Swapping residues in a minibinder against a Bradyrhizobium DUF1376 protein

The target is a DUF1376 domain-containing protein from Bradyrhizobium.

Target sequence: MVKLPWFPIHVGDYLADTGHLSPAQHGAYMLLLLHSWKTGALADDDEQLANITRMTADEWRANRATLLRFFHKDCNEGWRSARLEHERQRAQETSQRRSLAGSKGGTKSAMNRLLKK

Starting binder: DDDDDDDGGATINVYVDEFEDEDGNEYYALKLRLKKGKKNKEDAKKVLKLFKLGFILFSSFRVYTDDDDDLVLLIIVRKSN

Predicted starting complex, target first:
């Protein structure tokens, strides 16, 4: 069974592709990527997308064009990231030969500390 | 023809976990890990900084170095409403 616990951000590509984004737009884009990674696609529904990005309806409408350029729309499946689809495929292939991942170390303890604050 | 692409270029691995507190609030735990010793380390830190700034109003952060000397940015963010 293949597990997909993470996705990569290729730093050079990211910086080259996102130079036009404000800091708030970087956060919104990352939230869209997370949702797309966990669920496969983003619904073409402004209300849902505003919720995903932590934006009001007006804020989302002002940012929709800029952020959705990183995705492509399938007629019946909403918005998908070709980059994440590619990385999902690579992660599946890599996971077949993978040793123990370091993601487990300290994560729960750090989460509990941050929540207490 | 094309720019040289080096597979050793900097990559941030984003590990995504989910958890729920005692009140039923759901969270993402994002572990952004930069492997030590890769090219373009400064650019990688720039990307990590952009993510911190993008999440600064919604989340809590911790920065640490793991046992492999990889830099880790841990972000705890509430799932959408």
């Amino acid at each position: 069974m293949v597990k997909l616990p993470w996705f990569p951000i290729h730093v050079g590509d990211y910086l080259a592709d996102t130079g036009h984004l404000s800091p708030a737009q970087h956060g919104a884009y990352m939230l869209l990527l997370l949702h797309s990674w966990k669920t496969g696609a983003l619904a073409d529904d402004d209300e849902q997308l505003a919720n995903i990005t932590r934006m009001t309806a007006d804020e989302w409408r002002a940012n929709r064009a800029t952020l959705l350029r990183f995705f492509h729309k399938d007629c019946n499946e909403g918005w998908r990231s070709a980059r994440l689809e590619h990385e999902r495929q690579r992660a599946q292939e890599t996971s077949q030969r993978r040793s123990l991942a370091g993601s487990k170390g300290g994560t729960k303890s750090a989460m509990n500390r941050l929540l207490k604050k | 023809d094309d720019d040289d692409d080096d597979d050793g270029g900097a990559t941030i691995n984003v590990y995504v976990d989910e958890f729920e507190d005692e009140d039923g609030n759901e969270y993402y735990a994002l572990k952004l890990r930069l492997k030590k010793g890769k090219k373009n380390k400064e650019d990688a830190k720039k990307v990590l900084k952009l993510f911190k700034l993008g999440f600064i109003l919604f989340s809590s952060f911790r920065v640490y170095t793991d046992d492999d000397d990889d830099l880790v940015l841990l972000i705890i963010v509430r799932k959408s409403n």

All structures and effects on binding here are computed estimates, untested by experiment.

Step 1, A10L+N13D, leaves predicted binding about the same, so the starting design stays the baseline. Binder position 10, in a loop, keeps its backbone hydrogen bond and packing with target V11, and position 13, on the first strand, still rests on target W6. Binder T11 picks up target H10, while binder V14 loses target M30.

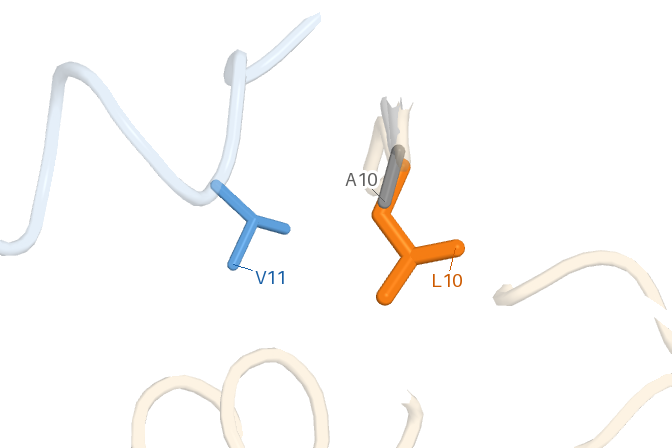
A10L beside target V11, with the old side chain gray, the new one orange and target residues blue. Only one of the repeated predictions is pictured each time, with dashes for its possible hydrogen bonds; the text goes by what most predictions agree on, which may be fewer bonds.

Step 2, I12Q+V47I, is predicted to weaken binding sharply, and the model cannot place the binder reliably. In the baseline, binder I12 pairs its backbone with target I9 and lies against target V11, while binder V47, in the helix, meets target Y14 and L15. Polar glutamine probably suits this greasy patch poorly, though either swap could be responsible.

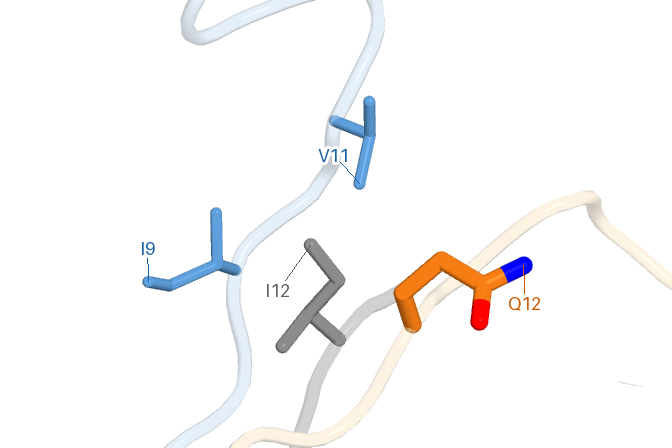
I12Q with target I9 and V11.

Step 3, A10D+V14K, also scores far below the baseline, with no dependable docking. Binder V14 normally bonds to the backbone of target F7 and nestles among target F7, I9 and M30. Burying a lysine there should be costly, and aspartate beside target V11 may add to the problem.

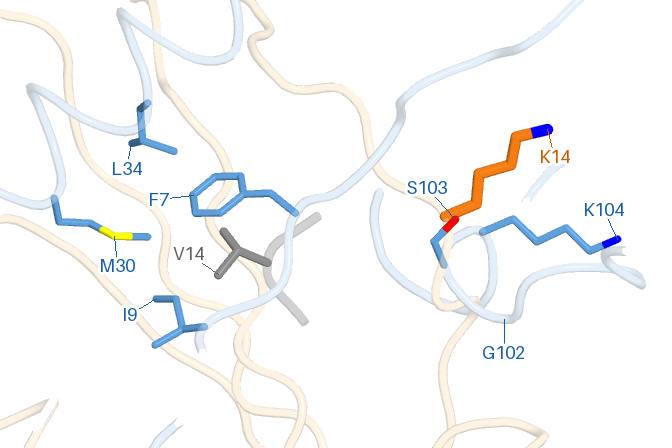
V14K laid onto the baseline pose, with target F7, I9, M30 and L34.

Step 4, V16I+F58L, is expected to give a stronger binder and becomes the baseline. Binder position 16 keeps its backbone bond to target P5 and its packing on F7 and L34, but now touches W37 in place of K38. Binder L58 leans on target R54 as the phenylalanine did, and binder F51 gains target H26. Isoleucine's extra carbon may fill the hydrophobic site better, but the swaps share the credit.

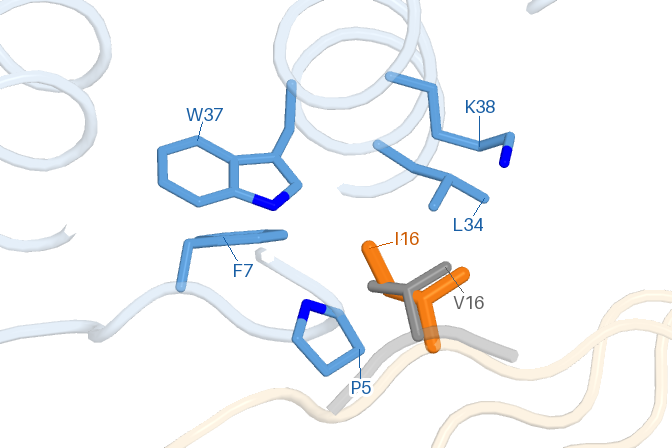
V16I with target P5, F7, L34, W37 and K38.

Step 5, E18M+L32Q, is much less likely to bind, by the model, which finds no convincing complex. Methionine cannot make binder E18's salt bridge to target K38. Binder L32, on the second strand, only grazes target M30, so glutamine there might do its harm through the binder's own fold.

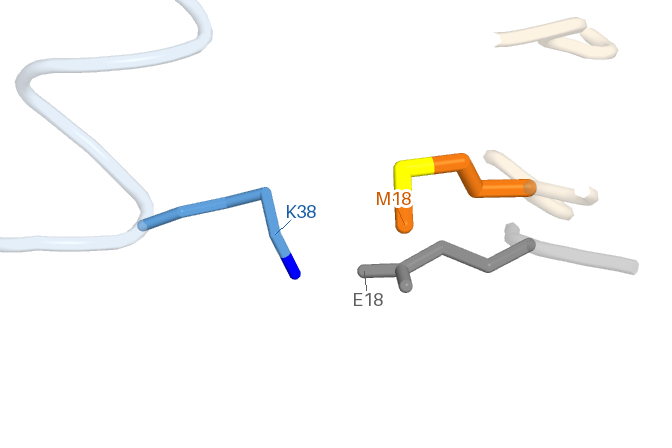
E18M laid onto the baseline pose, with target K38.

Step 6, T11L+N13F, is expected to hurt badly and leaves the placement uncertain. Binder T11 sits on target P8 and hydrogen bonds to H10, which a leucine side chain cannot do. Phenylalanine at binder position 13 may also be too bulky beside target W6.

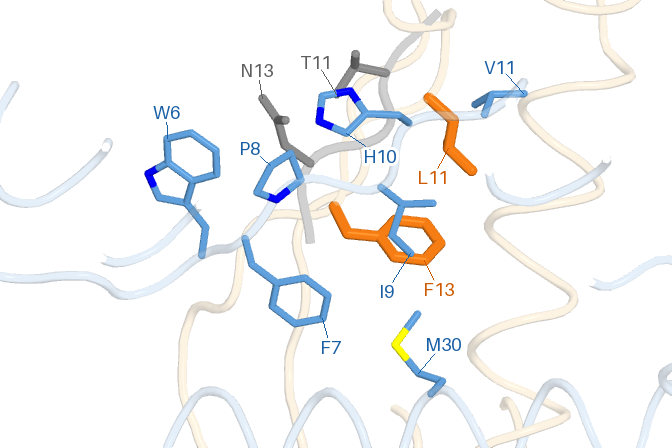
T11L and N13F laid onto the baseline pose, with target W6, P8 and H10.

Step 7, A10I+I16V+R62K, scores far below the baseline, again without a trustworthy pose. Binder position 10 borders target V11, I16V undoes the swap that reached target W37, and binder R62 has no lasting target contact. The starting design docks with V16, so the contacts don't explain so large a drop.

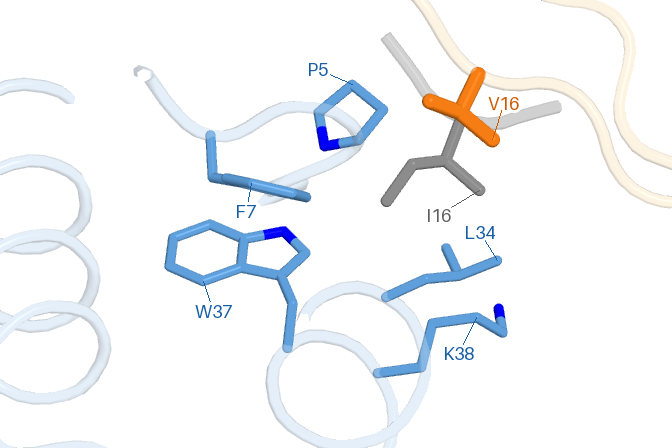
I16V laid onto the baseline pose, with target P5, F7, L34, W37 and K38.

Step 8, N13A+Y15E+D17Y, is predicted to strengthen binding, and all three swaps carry forward. Binder positions 13 and 15 both stay against target W6, and position 17 has no stable contact before or after. The binder shifts on the target. Smaller side chains around the tryptophan might let the strand settle differently, but the contacts reveal no clear cause.

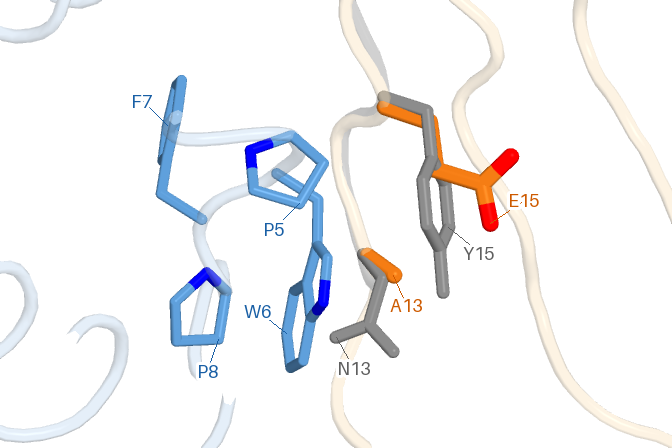
N13A and Y15E with target P5, W6, F7 and P8.

Step 9, V47I+L57K, makes no real difference to predicted binding and is not kept. Binder I47 adds target V11 to its contacts with Y14 and L15, while position 57 stays clear of the target. Since isoleucine seems tolerated at 47, I12Q becomes the likelier cause of the drop in step 2.

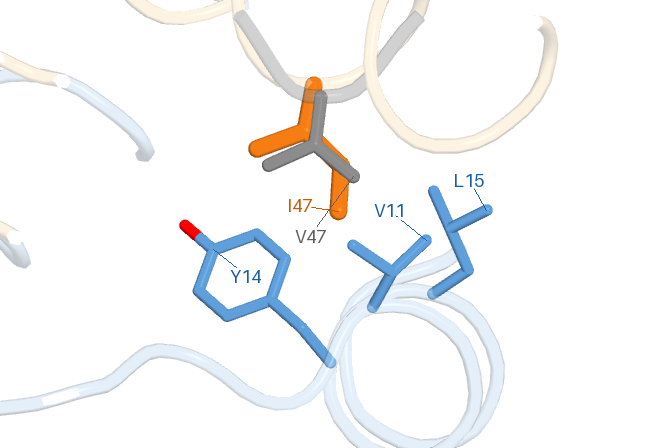
V47I with target V11, Y14 and L15.

Step 10, A10I+V14L+S80Y, is expected to give a weaker binder. Binder I10 still meets target V11, binder L14 keeps target F7, I9 and M30, and binder T11 gains packing on target H10. In the tail, binder Y80 brushes target N51 and R54 but loses serine's faint contact with I52. These small changes don't account for the result, though leucine generally favors a strand less than valine does.

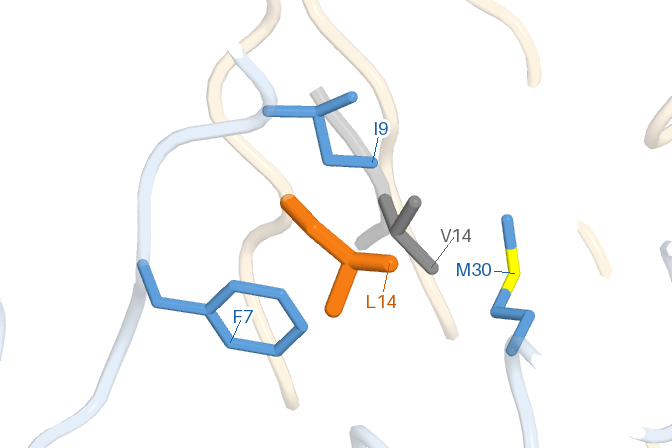
V14L with target F7, I9 and M30.

Step 11, V47I+L50H+L53E, is predicted to weaken binding severely, with no settled pose. Along the binder helix, V47 covers target Y14 and L15, L50 lies on target H26, and L53 on target P23. Given step 9, the likelier trouble is replacing the leucines with polar or charged side chains.

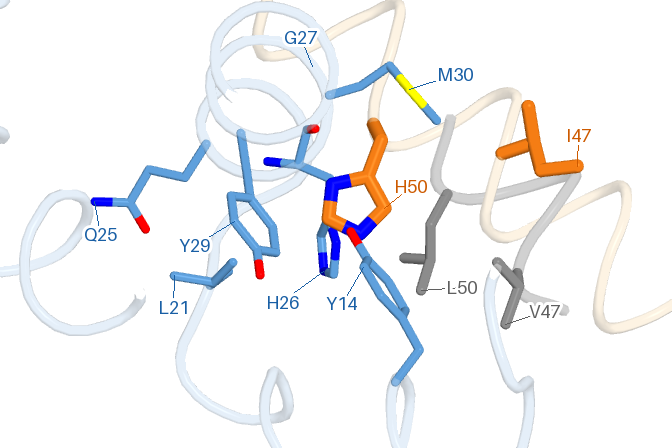
V47I and L50H laid onto the baseline pose, with target Y14, H26 and M30.

Step 12, A10L+D43N+S80P, is far less likely to bind, by the model, and does not dock reliably. In the baseline, binder A10 touches target V11, binder D43 touches target L15, and binder S80 skims target N51, I52 and R54. A10L appeared harmless in step 1, which points toward the lost charge at 43 or the rigid proline at 80.

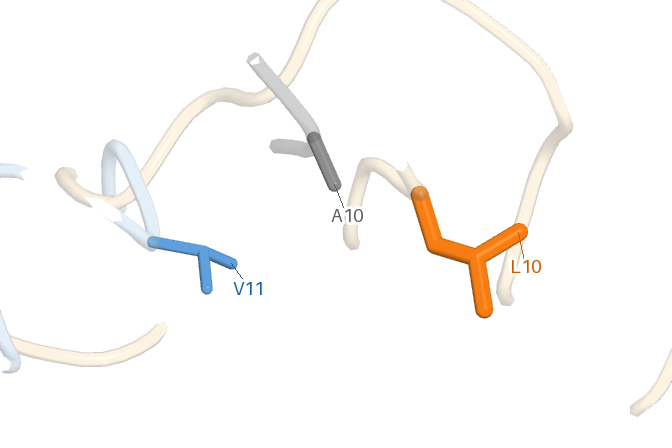
A10L laid onto the baseline pose, with target V11.

Step 13, V14A+A44L, is expected to hurt a great deal. Binder A14 keeps its backbone bond and its packing on target F7 and I9, but no longer reaches M30. Binder L44, though larger than alanine, hardly meets target V11. The pose moves, with binder V47 losing target Y14 and F51 losing target H26, and a new hydrogen bond between binder K79 and target R54 does not compensate. Plausibly the alanine leaves a gap while the leucine displaces the helix.

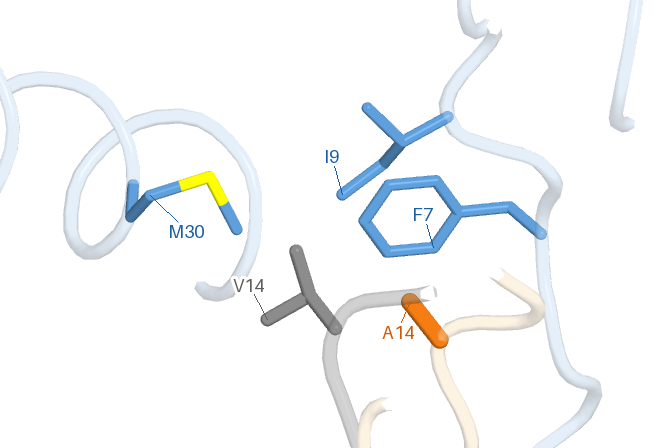
V14A with target F7, I9 and M30.

Step 14, I12D+E15M, scores far below the baseline and yields no credible complex. Aspartate puts a charge where binder I12 covers target V11, and methionine replaces the glutamate against target W6. Position 15 has docked as both tyrosine and glutamate, so, as with I12Q, losing the hydrophobic side chain at 12 is the main suspect.

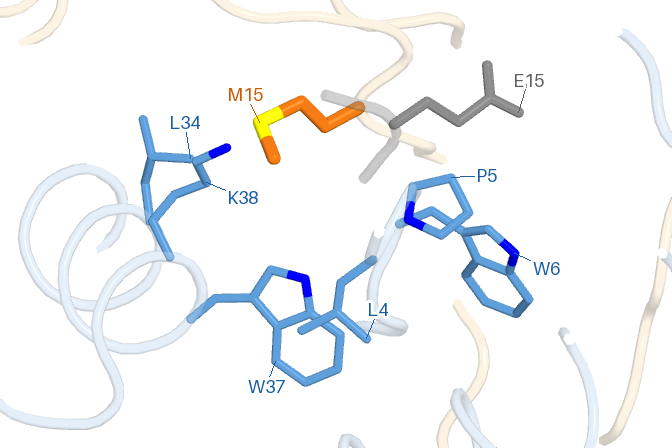
E15M laid onto the baseline pose, with target L4, P5 and W6.

Step 15, A10L+F55M, is predicted to strengthen binding and becomes the baseline. Binder L10 holds the same contacts with target V11. Binder M55, in the helix, keeps target G27 and L31 but gives up M30. Binder T11 gains packing on target H10, and binder K79 comes near the like-charged target K38. Flexible methionine may fit against the target helix more easily than a rigid ring. The neutral result of step 1 hints that F55M matters more, but neither swap is tested alone.

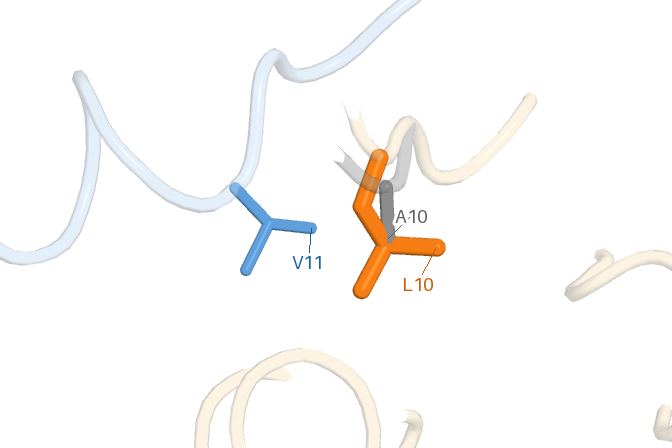
A10L with target V11, showing the old binder laid onto the new pose.

Step 16, D43N+S80P, is expected to give a much weaker binder and is dropped. Binder N43 loses aspartate's contact with target L15. Binder P80 now rests on target N51 and I52, and binder N81 hydrogen bonds to target N51. The same pair appears in step 12, which suggests that at least one of these swaps is harmful despite the added tail contacts.

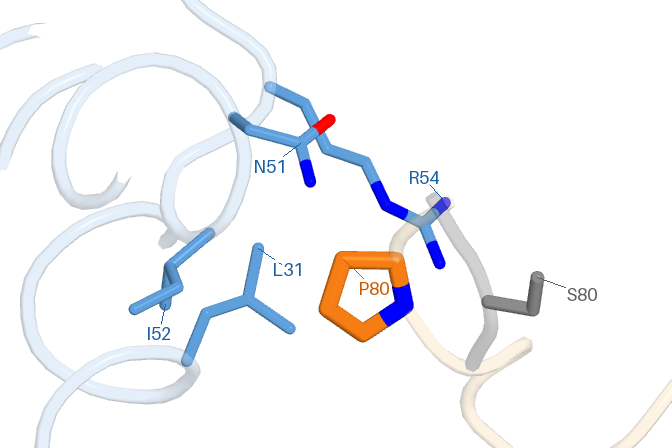
S80P with target L31, N51, I52 and R54.

The best design comes from step 15 and carries A10L+N13A+Y15E+V16I+D17Y+F55M+F58L. It is predicted to bind far more strongly than the start, with a confidently modeled interface.

Final binder: DDDDDDDGGLTIAVEIYEFEDEDGNEYYALKLRLKKGKKNKEDAKKVLKLFKLGMILLSSFRVYTDDDDDLVLLIIVRKSN

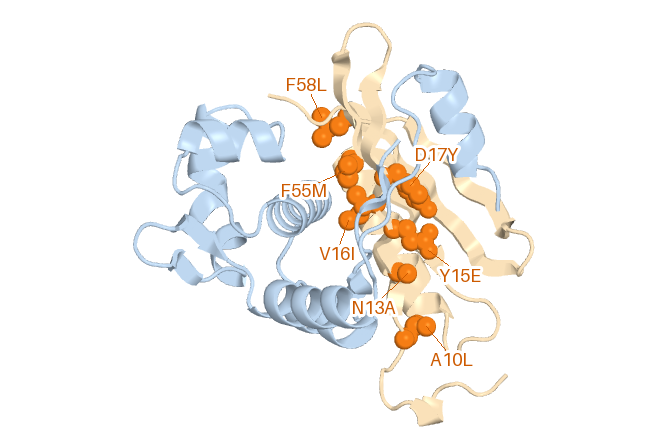
The whole final complex, with the target pale blue, the binder pale orange and side chains that differ from the start as orange spheres.

The predictions favor a binder strand that pairs along the target's N-terminal stretch. In the final model, binder positions 10, 12, 14, 16 and 18 make backbone bonds to target V11, I9, F7, L4 and V2, respectively. The favored side chains are isoleucine at 12 against target V11, valine at 14 against F7 and I9, and isoleucine at 16 reaching L34 and W37. Threonine at 11 sits by target P8 and H10, a small residue at 13 by W6, and glutamate at 18 pairs with target K38. Binder Y17 ends up against target M1 and K3.

On the binder helix, the model prefers a hydrophobic face: valine or isoleucine at 47 for target Y14 and L15, L50 and F51 around target H26, M55 against target G27 and L31, and L58 beside target R54. Keeping binder D43 and a small residue at 44 looks safest.

Judging from swaps made in combination, the predictions argue against polar or charged residues at binder positions 12, 14, 50 and 53, resizing V14, removing the charge at 18, and combining D43N with S80P. Extra contacts alone do not reliably improve predicted binding.